# Editing a minibinder against gamma-glutamyl phosphate reductase

An arginine on a loop is the only positively charged residue at this site on bacterial gamma-glutamyl phosphate reductase, an enzyme of proline biosynthesis. The rest is largely helical, mixing small and aliphatic side chains with a few acidic ones. A script edited a 72-residue minibinder against this target, building each candidate on the current lead. All structures and outcomes here were computed, and none was measured.

Target sequence: MMVGRMRVPIGVVCIIYESRPNVTADAAGLCLMAGNAVILKGGSEAIHSNMAIVSLLRQALTAEGLDPGAVTFIDNTQRTAVMELVKLEGLIDLIIPRGGEGLIRSVTENARVPVLKHYKGVCHVFVDAHADLMMAQDICFNAKVQRPGTCNAMETMLVDSAIAAEFLPPMAERFINASVELLGCPRTVALTPQVKPASEQDYYNEYLTLKLNIRVVDTLDEAIGHIATYSSNHTDTIVTDNYQRAMRFLREVDSAAVLVNASTRLNDGGQFGLGAEIGISTDKIHARGPMGIEELTCNKFIVFGNGQLRT

Starting binder, which had no reliably predicted placement on the target: SIFEEAREAARDSDLPGLRRLLREVEEAMASGDSSESMRFLRIFIKLLIYAAYAEEGGDEEEQEEVVDELLR

Structure prediction before any mutation:
């Protein structure tokens, strides 16, 4: 008798989103590549584009000799439609809300079906007092500039006050030469006059563009405290050569991915060798970290018998 | 992989890159690779191309032209 595990599709995945057309196309494609049927429910703002995407997808499936019934779109824009969808036990196997905190909360509170949550990406790099400053420049530049429109791009750079006067002027110049708009705390502005003043609200923002917040902090405790307040629990990095401070950051920062001396842009299923992904889960229970095709499947036990009986 | 390259190109709104990847898939299929995986990949890249045009706010004629191309 042989007992093993087999990865199989989850079944019917319902994606409820408030996002642009390419998010719809990417999500649908990834779910179908994992072998799921997919139900798509979008918001009213992009409904025509999303309906066109679904129509094209169904026509393309038919043209390829594949079942167009694998994709369903819910064109009802009423909020009550979402509340009904999230209660369809036995018809829907997993719900993935992709939107603001209000949508995610509403789905989570009302769902009778498992929910895989994805929050926005307010990611941080903390340049520690013990950082290699050239490495820190390269990491910070990559984390903001390489692909600023992704959820794992850096949105706030934290800098230890002990090295701020040495680090910030050349770092700010490098960002400005790459057309990055810089907002900063009063100490940042004092050291780098080209940086605009930031408000407290700015530190909550996910910019998804060449725009960056900067804050000078006095201690590792303040850096961790800032992340605890403003982070989306997505991806946060420390740059340091101090082992004890690195280990403390890894332990105390409550994010899906916590890195030492690496760009936040590395928190991606492809970069971690996981293949394709639909987003980064911050949920501690179902799956945490990069979500790829594997996270859109589940395991079952299989048995190859030869007439074995229980005795 | 072509799948990951296509997703990356779509995130960057790189239409020339997406069209190149579509040609690579179609050439592989013409050379005898007609697997279900390759058919899904072709559909996926075509869908990403349309989504990129839709995000650019192209007019209705341009969008119809893209749809006609994708369904050829």
């Amino acid at each position: 008798m042989m007992v093993g595990r087999m990865r199989v599709p989850i079944g019917v995945v319902c994606i409820i989103y408030e996002s642009r057309p390419n998010v719809t196309a990417d999500a649908a494609g990834l779910c179908l590549m994992a072998g799921n049927a997919v139900i798509l429910k979008g918001g009213s703002e992009a409904i025509h584009s999303n309906m066109a995407i679904v129509s094209l997808l169904r026509q393309a499936l038919t043209a390829e000799g594949l079942d167009p019934g694998a994709v369903t779109f819910i064109d009802n824009t009423q909020r009550t439609a979402v509340m009904e969808l999230v209660k369809l036990e036995g018809l829907i196997d997993l719900i993935i809300p992709r939107g603001g905190e209000g949508l995610i909360r509403s789905v989570t509170e009302n769902a009778r079906v498992p929910v895989l949550k994805h929050y926005k990406g307010v990611c941080h790099v903390f340049v520690d007092a013990h950082a290699d400053l050239m490495m820190a420049q390269d990491i910070c530049f990559n984390a903001k500039v390489q692909r600023p429109g992704t959820c794992n791009a850096m949105e706030t750079m934290l800098v230890d006050s002990a090295i701020a006067a040495e680090f910030l002027p050349p770092m700010a110049e490098r960002f400005i030469n790459a057309s990055v708009e810089l907002l900063g705390c009063p100490r940042t502005v004092a050291l780098t006059p080209q940086v605009k003043p930031a408000s407290e609200q700015d530190y909550y923002n996910e910019y998804l563009t060449l725009k960056l917040n900067i804050r000078v902090v006095d201690t590792l405790d303040e850096a961790i405290g800032h992340i605890a307040t403003y982070s989306s629990n997505h991806t946060d990095t420390i740059v340091t050569d101090n082992y004890q401070r690195a280990m403390r950051f890894l332990r105390e920062v409550d994010s899906a991915a916590v890195l030492v001396n690496a760009s936040t842009r590395l928190n991606d299923g492809g970069q971690f060798g996981l293949g394709a992904e639909i987003g980064i889960s911050t949920d501690k229970i179902h799956a945490r970290g990069p979500m790829g095709i594997e996270e859109l499947t589940c395991n079952k036990f299989i048995v190859f018998g030869n007439g074995q009986l229980r005795t | 992989s072509i799948f990951e390259e296509a997703r990356e190109a779509a995130r960057d709104s790189d239409l020339p890159g997406l069209r190149r990847l579509l040609r690579e898939v179609e050439e592989a299929m013409a050379s005898g690779d007609s697997s279900e995986s390759m058919r899904f990949l072709r559909i996926f890249i075509k869908l990403l191309i349309y989504a990129a045009y839709a995000e650019e706010g192209g007019d209705e004629e341009e969008q119809e032209e893209v749809v006609d191309e994708l369904l050829r």

## Candidate 1

The edit was A to L at position 54, in the binder's third helix. With the starting placement uncertain, A54 had no contacts to assign.

The candidate came out ahead in the prediction and became the current lead. L54 rested against target P21, S49 and I53, so the larger hydrophobic side chain probably gave the helix a foothold that alanine could not.

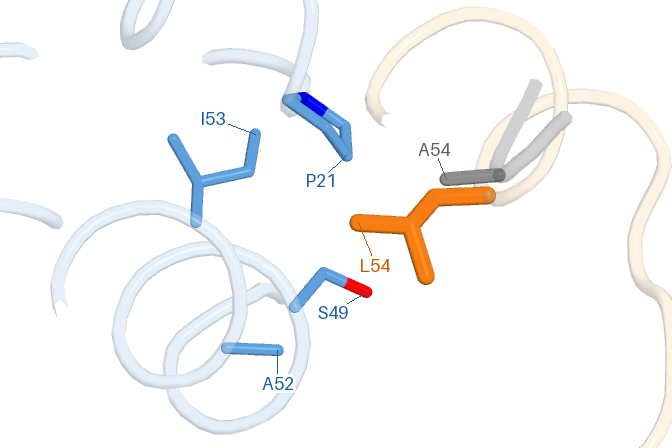
A to L at position 54 beside target P21, S49, A52 and I53, with the old side chain gray, the new one orange and target residues blue. The close-ups each come from a single predicted structure, whose polar contacts are dashed; the text follows the consensus of the predictions, so the two can differ.

## Candidate 2

Three edits came together: E to N at position 4 in helix 1, and R to Y at position 42 and K to I at position 46 in helix 3. Binder E4 had no stable contact, R42 formed a salt bridge with target E64, and K46 grazed target L56 and E64.

This combination fell behind in the prediction and was dropped. The binder could no longer be placed with confidence. Removing two positive charges near target E64 is a plausible cause, though no edit was isolated.

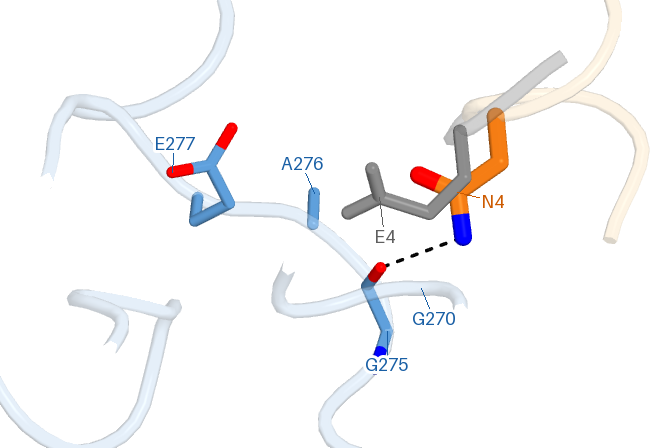
E to N at position 4, with target G270, G275, A276 and E277.

## Candidate 3

Next was I to V at position 43, in helix 3, where the isoleucine lay against target A60, L61 and E64.

The prediction put valine ahead, and it was carried forward. It touched the same three residues. A side chain one carbon smaller may have fitted more comfortably, but the contacts do not explain the gain.

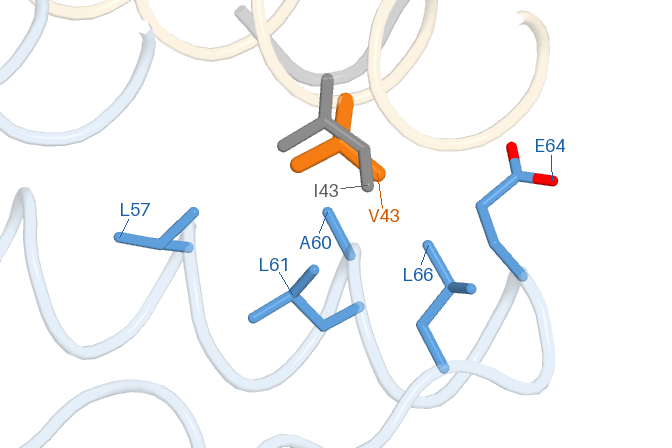
I to V at position 43, with target L57, A60, L61, E64 and L66.

## Candidate 4

This candidate combined A to G at position 10 in helix 1, S to G at position 13 in a loop, and M to R at position 38 in helix 3. None of the old residues touched the target consistently.

It came out ahead in the prediction, and all three edits were kept. Binder G10 brushed target R20 and N22, while G13 and R38 made no lasting contact. Binder R11 gained a backbone hydrogen bond to target R20, and binder E55 shifted its packing from target N22 to R20. The glycines may have let the binder settle nearer that arginine, although credit belongs to the set.

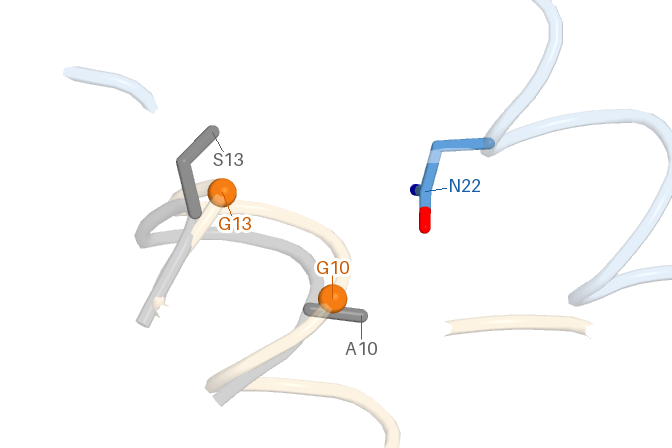
A to G at position 10 and S to G at position 13, with target N22.

## Candidate 5

The edit was K to R at position 46, where the lysine only skimmed target L56 and E64.

Arginine finished behind the current lead in the prediction, so lysine stayed. R46 made a salt bridge with target E64 and binder E55 regained its packing against target N22, but binder L48 lost its hold on target A25. The new ion pair may have come at the expense of how the helix sat.

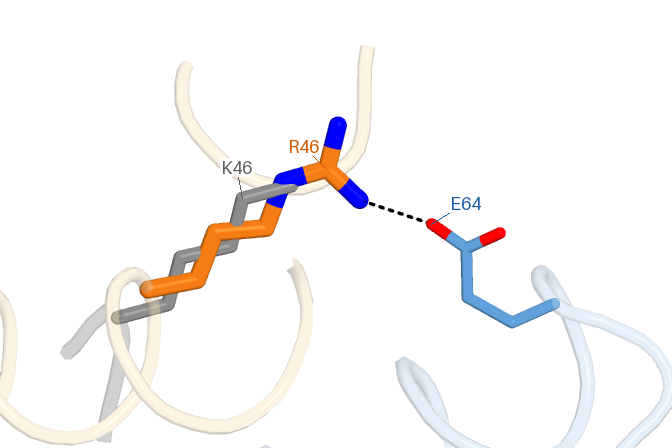
K to R at position 46, with target E64.

## Candidate 6

Here F to H at position 44 accompanied K to L at position 46, both in helix 3. Binder F44 covered target D26 and G29, and K46 lightly touched target L56 and E64.

The prediction placed the pair behind, and it was set aside. H44 kept the phenylalanine's partners, while L46 had no stable contact. Helix 1 gained contacts with target G29 and N22, but binder R7 came near the like-charged target R98, and binder R39 and V43 lost packing against target L66 and L61, respectively. The binder seems to have shifted unfavorably, and either edit could be responsible.

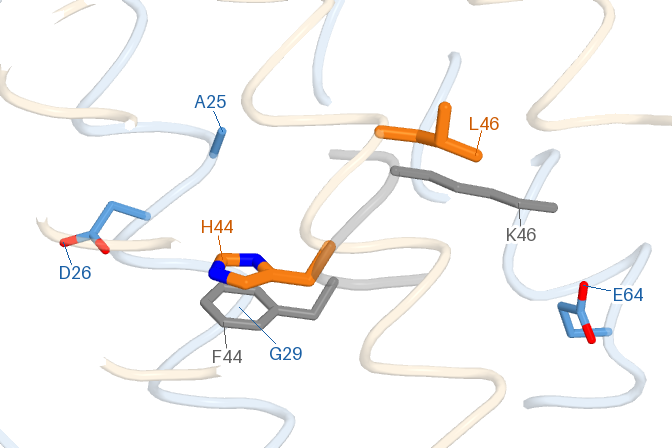
F to H at position 44 and K to L at position 46, with target A25, D26, G29 and E64.

## Candidate 7

F to H at position 44 returned, now with L to G at position 47, one turn along. Binder F44 lay over target D26 and G29, and L47 against target A25, I53 and L57.

This pair came out ahead in the prediction and became the current lead. H44 retained the packing and added a hydrogen bond to the backbone of target A25, while G47 scarcely reached the target. Binder L48 gained target D26, binder A51 traded target P21 for I53, and binder F40 lost target M33. Glycine usually destabilizes a helix, but removing bulk here may have allowed a closer approach. Neither edit was tested alone.

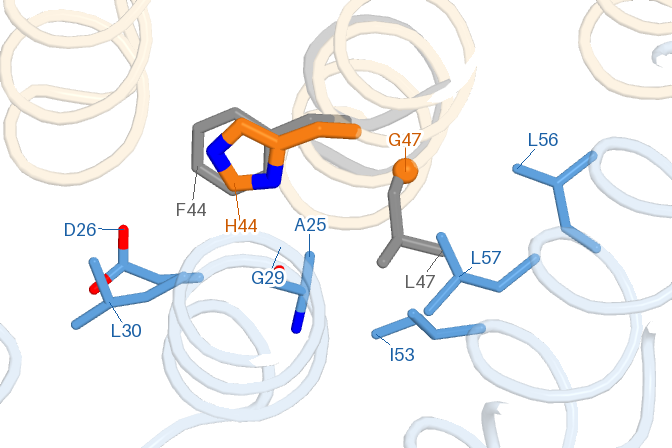
F to H at position 44 and L to G at position 47, with target A25, D26, G29, L30, I53, L56 and L57.

## Candidate 8

The edit was R to A at position 11, in helix 1, where the arginine just reached target N22.

The prediction was about level, and the current lead stood. A11 made a backbone hydrogen bond to target R20, which requires no particular side chain, suggesting that the binder's arginine added little.

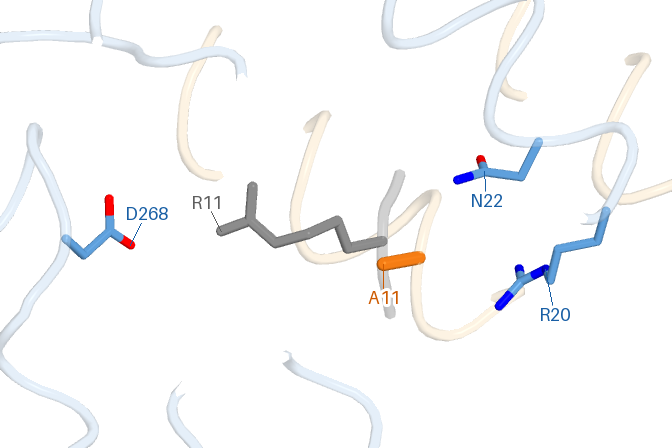
R to A at position 11, with target R20, N22 and D268.

## Candidate 9

E to D at position 4 shortened a side chain that by now leaned on target G275.

The candidate roughly tied in the prediction and was not adopted. D4 made no persistent contact, so that touch on the target loop was probably worth little.

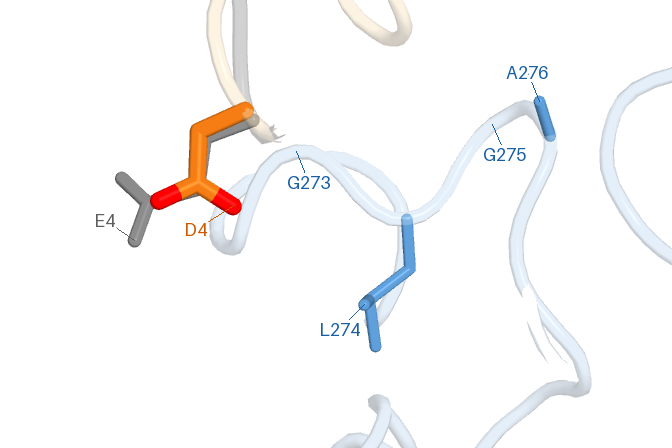
E to D at position 4, with target G273, L274, G275 and A276.

## Candidate 10

In helix 4, Q to T at position 63 replaced a residue with no regular partner on the target.

The predicted standing hardly moved, and glutamine remained. T63 also stayed off the interface. Binder G10 gained a backbone hydrogen bond to target R20, without evident benefit.

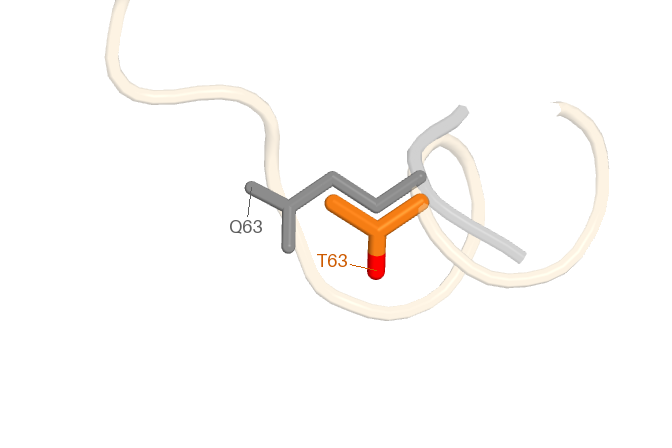
Q to T at position 63, with no target residue near enough to draw.

## Candidate 11

The edit was L to M at position 71, where helix 4 met target L56, Q59 and A60.

Methionine came out about even in the prediction, so leucine was retained. It covered the same three residues, and the patch apparently accepted either of these similarly sized hydrophobic side chains.

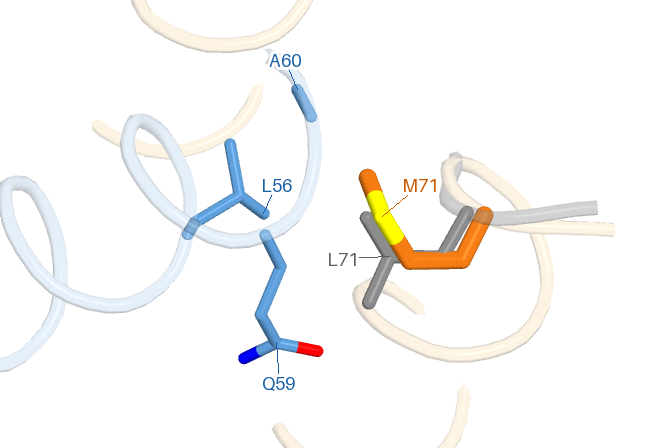
L to M at position 71, with target L56, Q59 and A60.

## Candidate 12

F to Y at position 40 added a hydroxyl to a helix 3 ring nestled against target L32, L61 and L66.

Little separated the two in the prediction, and the current lead was unchanged. Y40 kept all three contacts, suggesting that the shared ring did the packing.

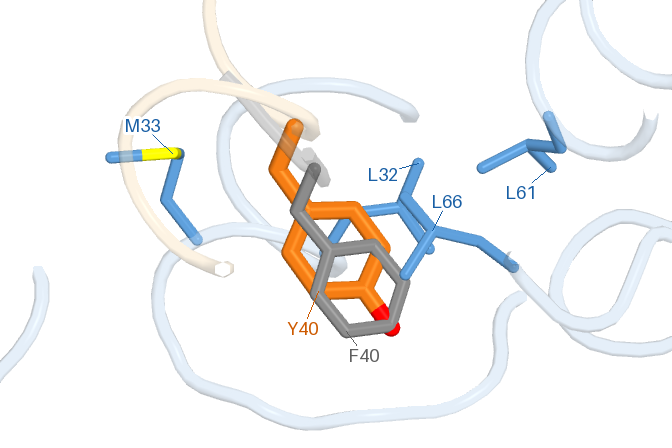
F to Y at position 40, with target L32, M33, L61 and L66.

## Candidate 13

Helix 3 took three edits: R to A at position 42, L to I at position 54 and E to Y at position 55. Binder R42 paired with target E64, and L54 sat against target S49 and I53. Binder E55 lay along target R20, P21 and N22, with a salt bridge to R20 and a hydrogen bond to the N22 backbone.

The candidate came out behind in the prediction and was discarded. A42 hardly reached target E64, I54 kept only target I53, and Y55 had no stable contact. Binder K46 took up a salt bridge with target E64, but nothing replaced the interactions of E55. Their loss is a likely contributor, though the three effects cannot be separated.

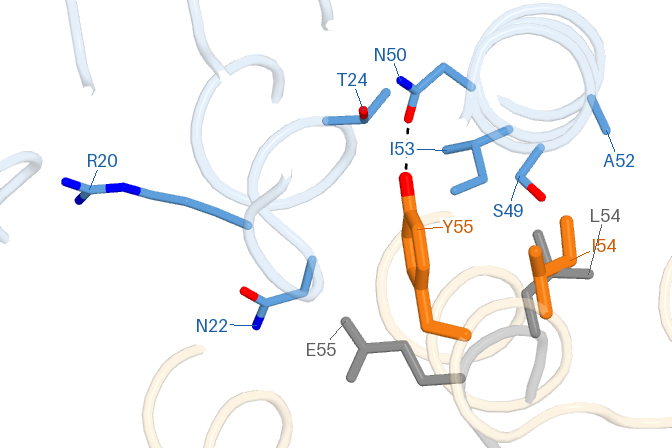
E to Y at position 55 and L to I at position 54, with target R20, N22, T24, S49, N50, A52 and I53.

## Candidate 14

The edit was H to N at position 44. The histidine rested on target D26 and G29 and hydrogen-bonded to the backbone of target A25.

Asparagine drew roughly level in the prediction, and histidine stayed. N44 touched only target G29, so the hydrogen bond appears to have been dispensable.

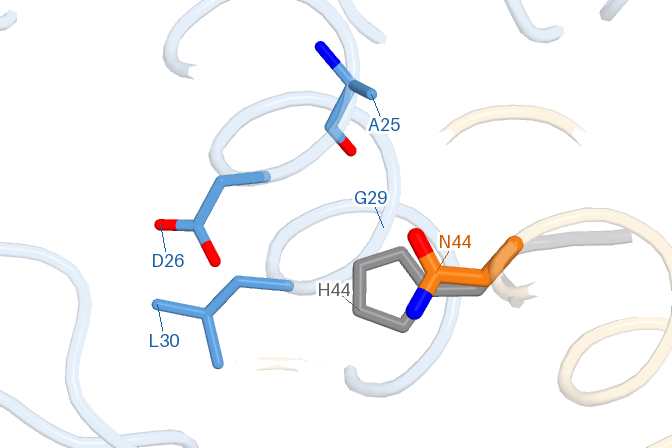
H to N at position 44, with target A25, D26, G29 and L30.

## Candidate 15

E to R at position 8 and R to A at position 11, in helix 1, joined D to Q at position 68, in helix 4. Of the old residues, only R11 reached the target, grazing its N22.

The prediction showed no real change, and the edits were not kept. Binder R8 brushed target R147, G270 and Q271, A11 made a backbone hydrogen bond to target R20, and Q68 found no steady partner. These side chains were probably too peripheral to matter much.

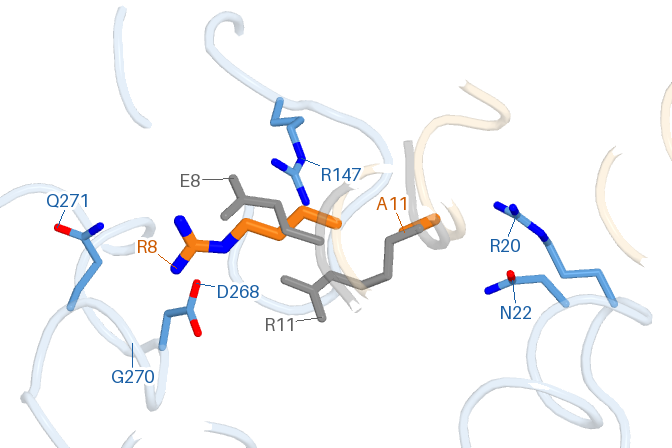
R to A at position 11 and E to R at position 8, with target R20, N22, R147, D268, G270 and Q271.

## The resulting design and what the target wants

Candidate 7 was the best overall, carrying G10, G13, R38, V43, H44, G47 and L54. It came out far ahead of the start in the prediction, with a confidently modelled interface.

Final sequence: SIFEEAREAGRDGDLPGLRRLLREVEEAMASGDSSESRRFLRVHIKGLIYAAYLEEGGDEEEQEEVVDELLR

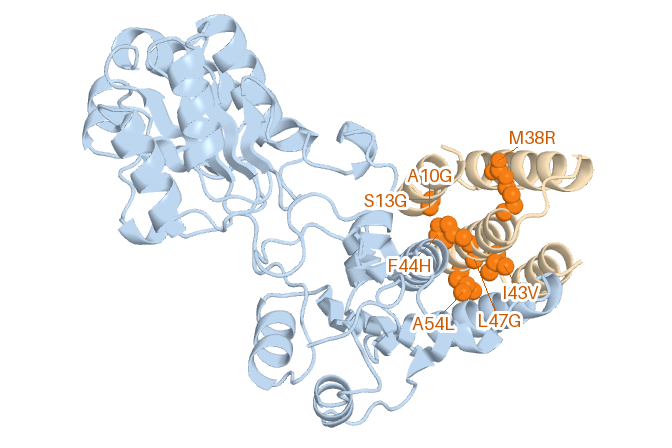
The whole final complex, with the target pale blue, the binder pale orange and side chains that differ from the start as orange spheres.

The predictions favored an interface centered on binder helix 3, with hydrophobic side chains sized to the surface: leucine at position 54 against target S49 and I53, valine at 43 against target A60 and L61, and phenylalanine or tyrosine at 40 against target L32, L61 and L66. In the middle, they favored glycine at 47 together with histidine or asparagine at 44. Complementary charges flanked this strip, with binder E55 meeting target R20 and binder R42 meeting target E64.

Two other helices widened the modelled interface. From helix 4, V67, L70 and either leucine or methionine at 71 covered target L56. From helix 1, F3 lay against target L30, M33 and I293, and R7 paired with target D26, though neither binder position was varied.

The predictions argued against replacing binder K46, since even arginine fell behind, and against the combinations that removed R42 or E55. An extra salt bridge or hydrogen bond did not by itself put a design ahead, so each is best judged by what happens to the packing around it.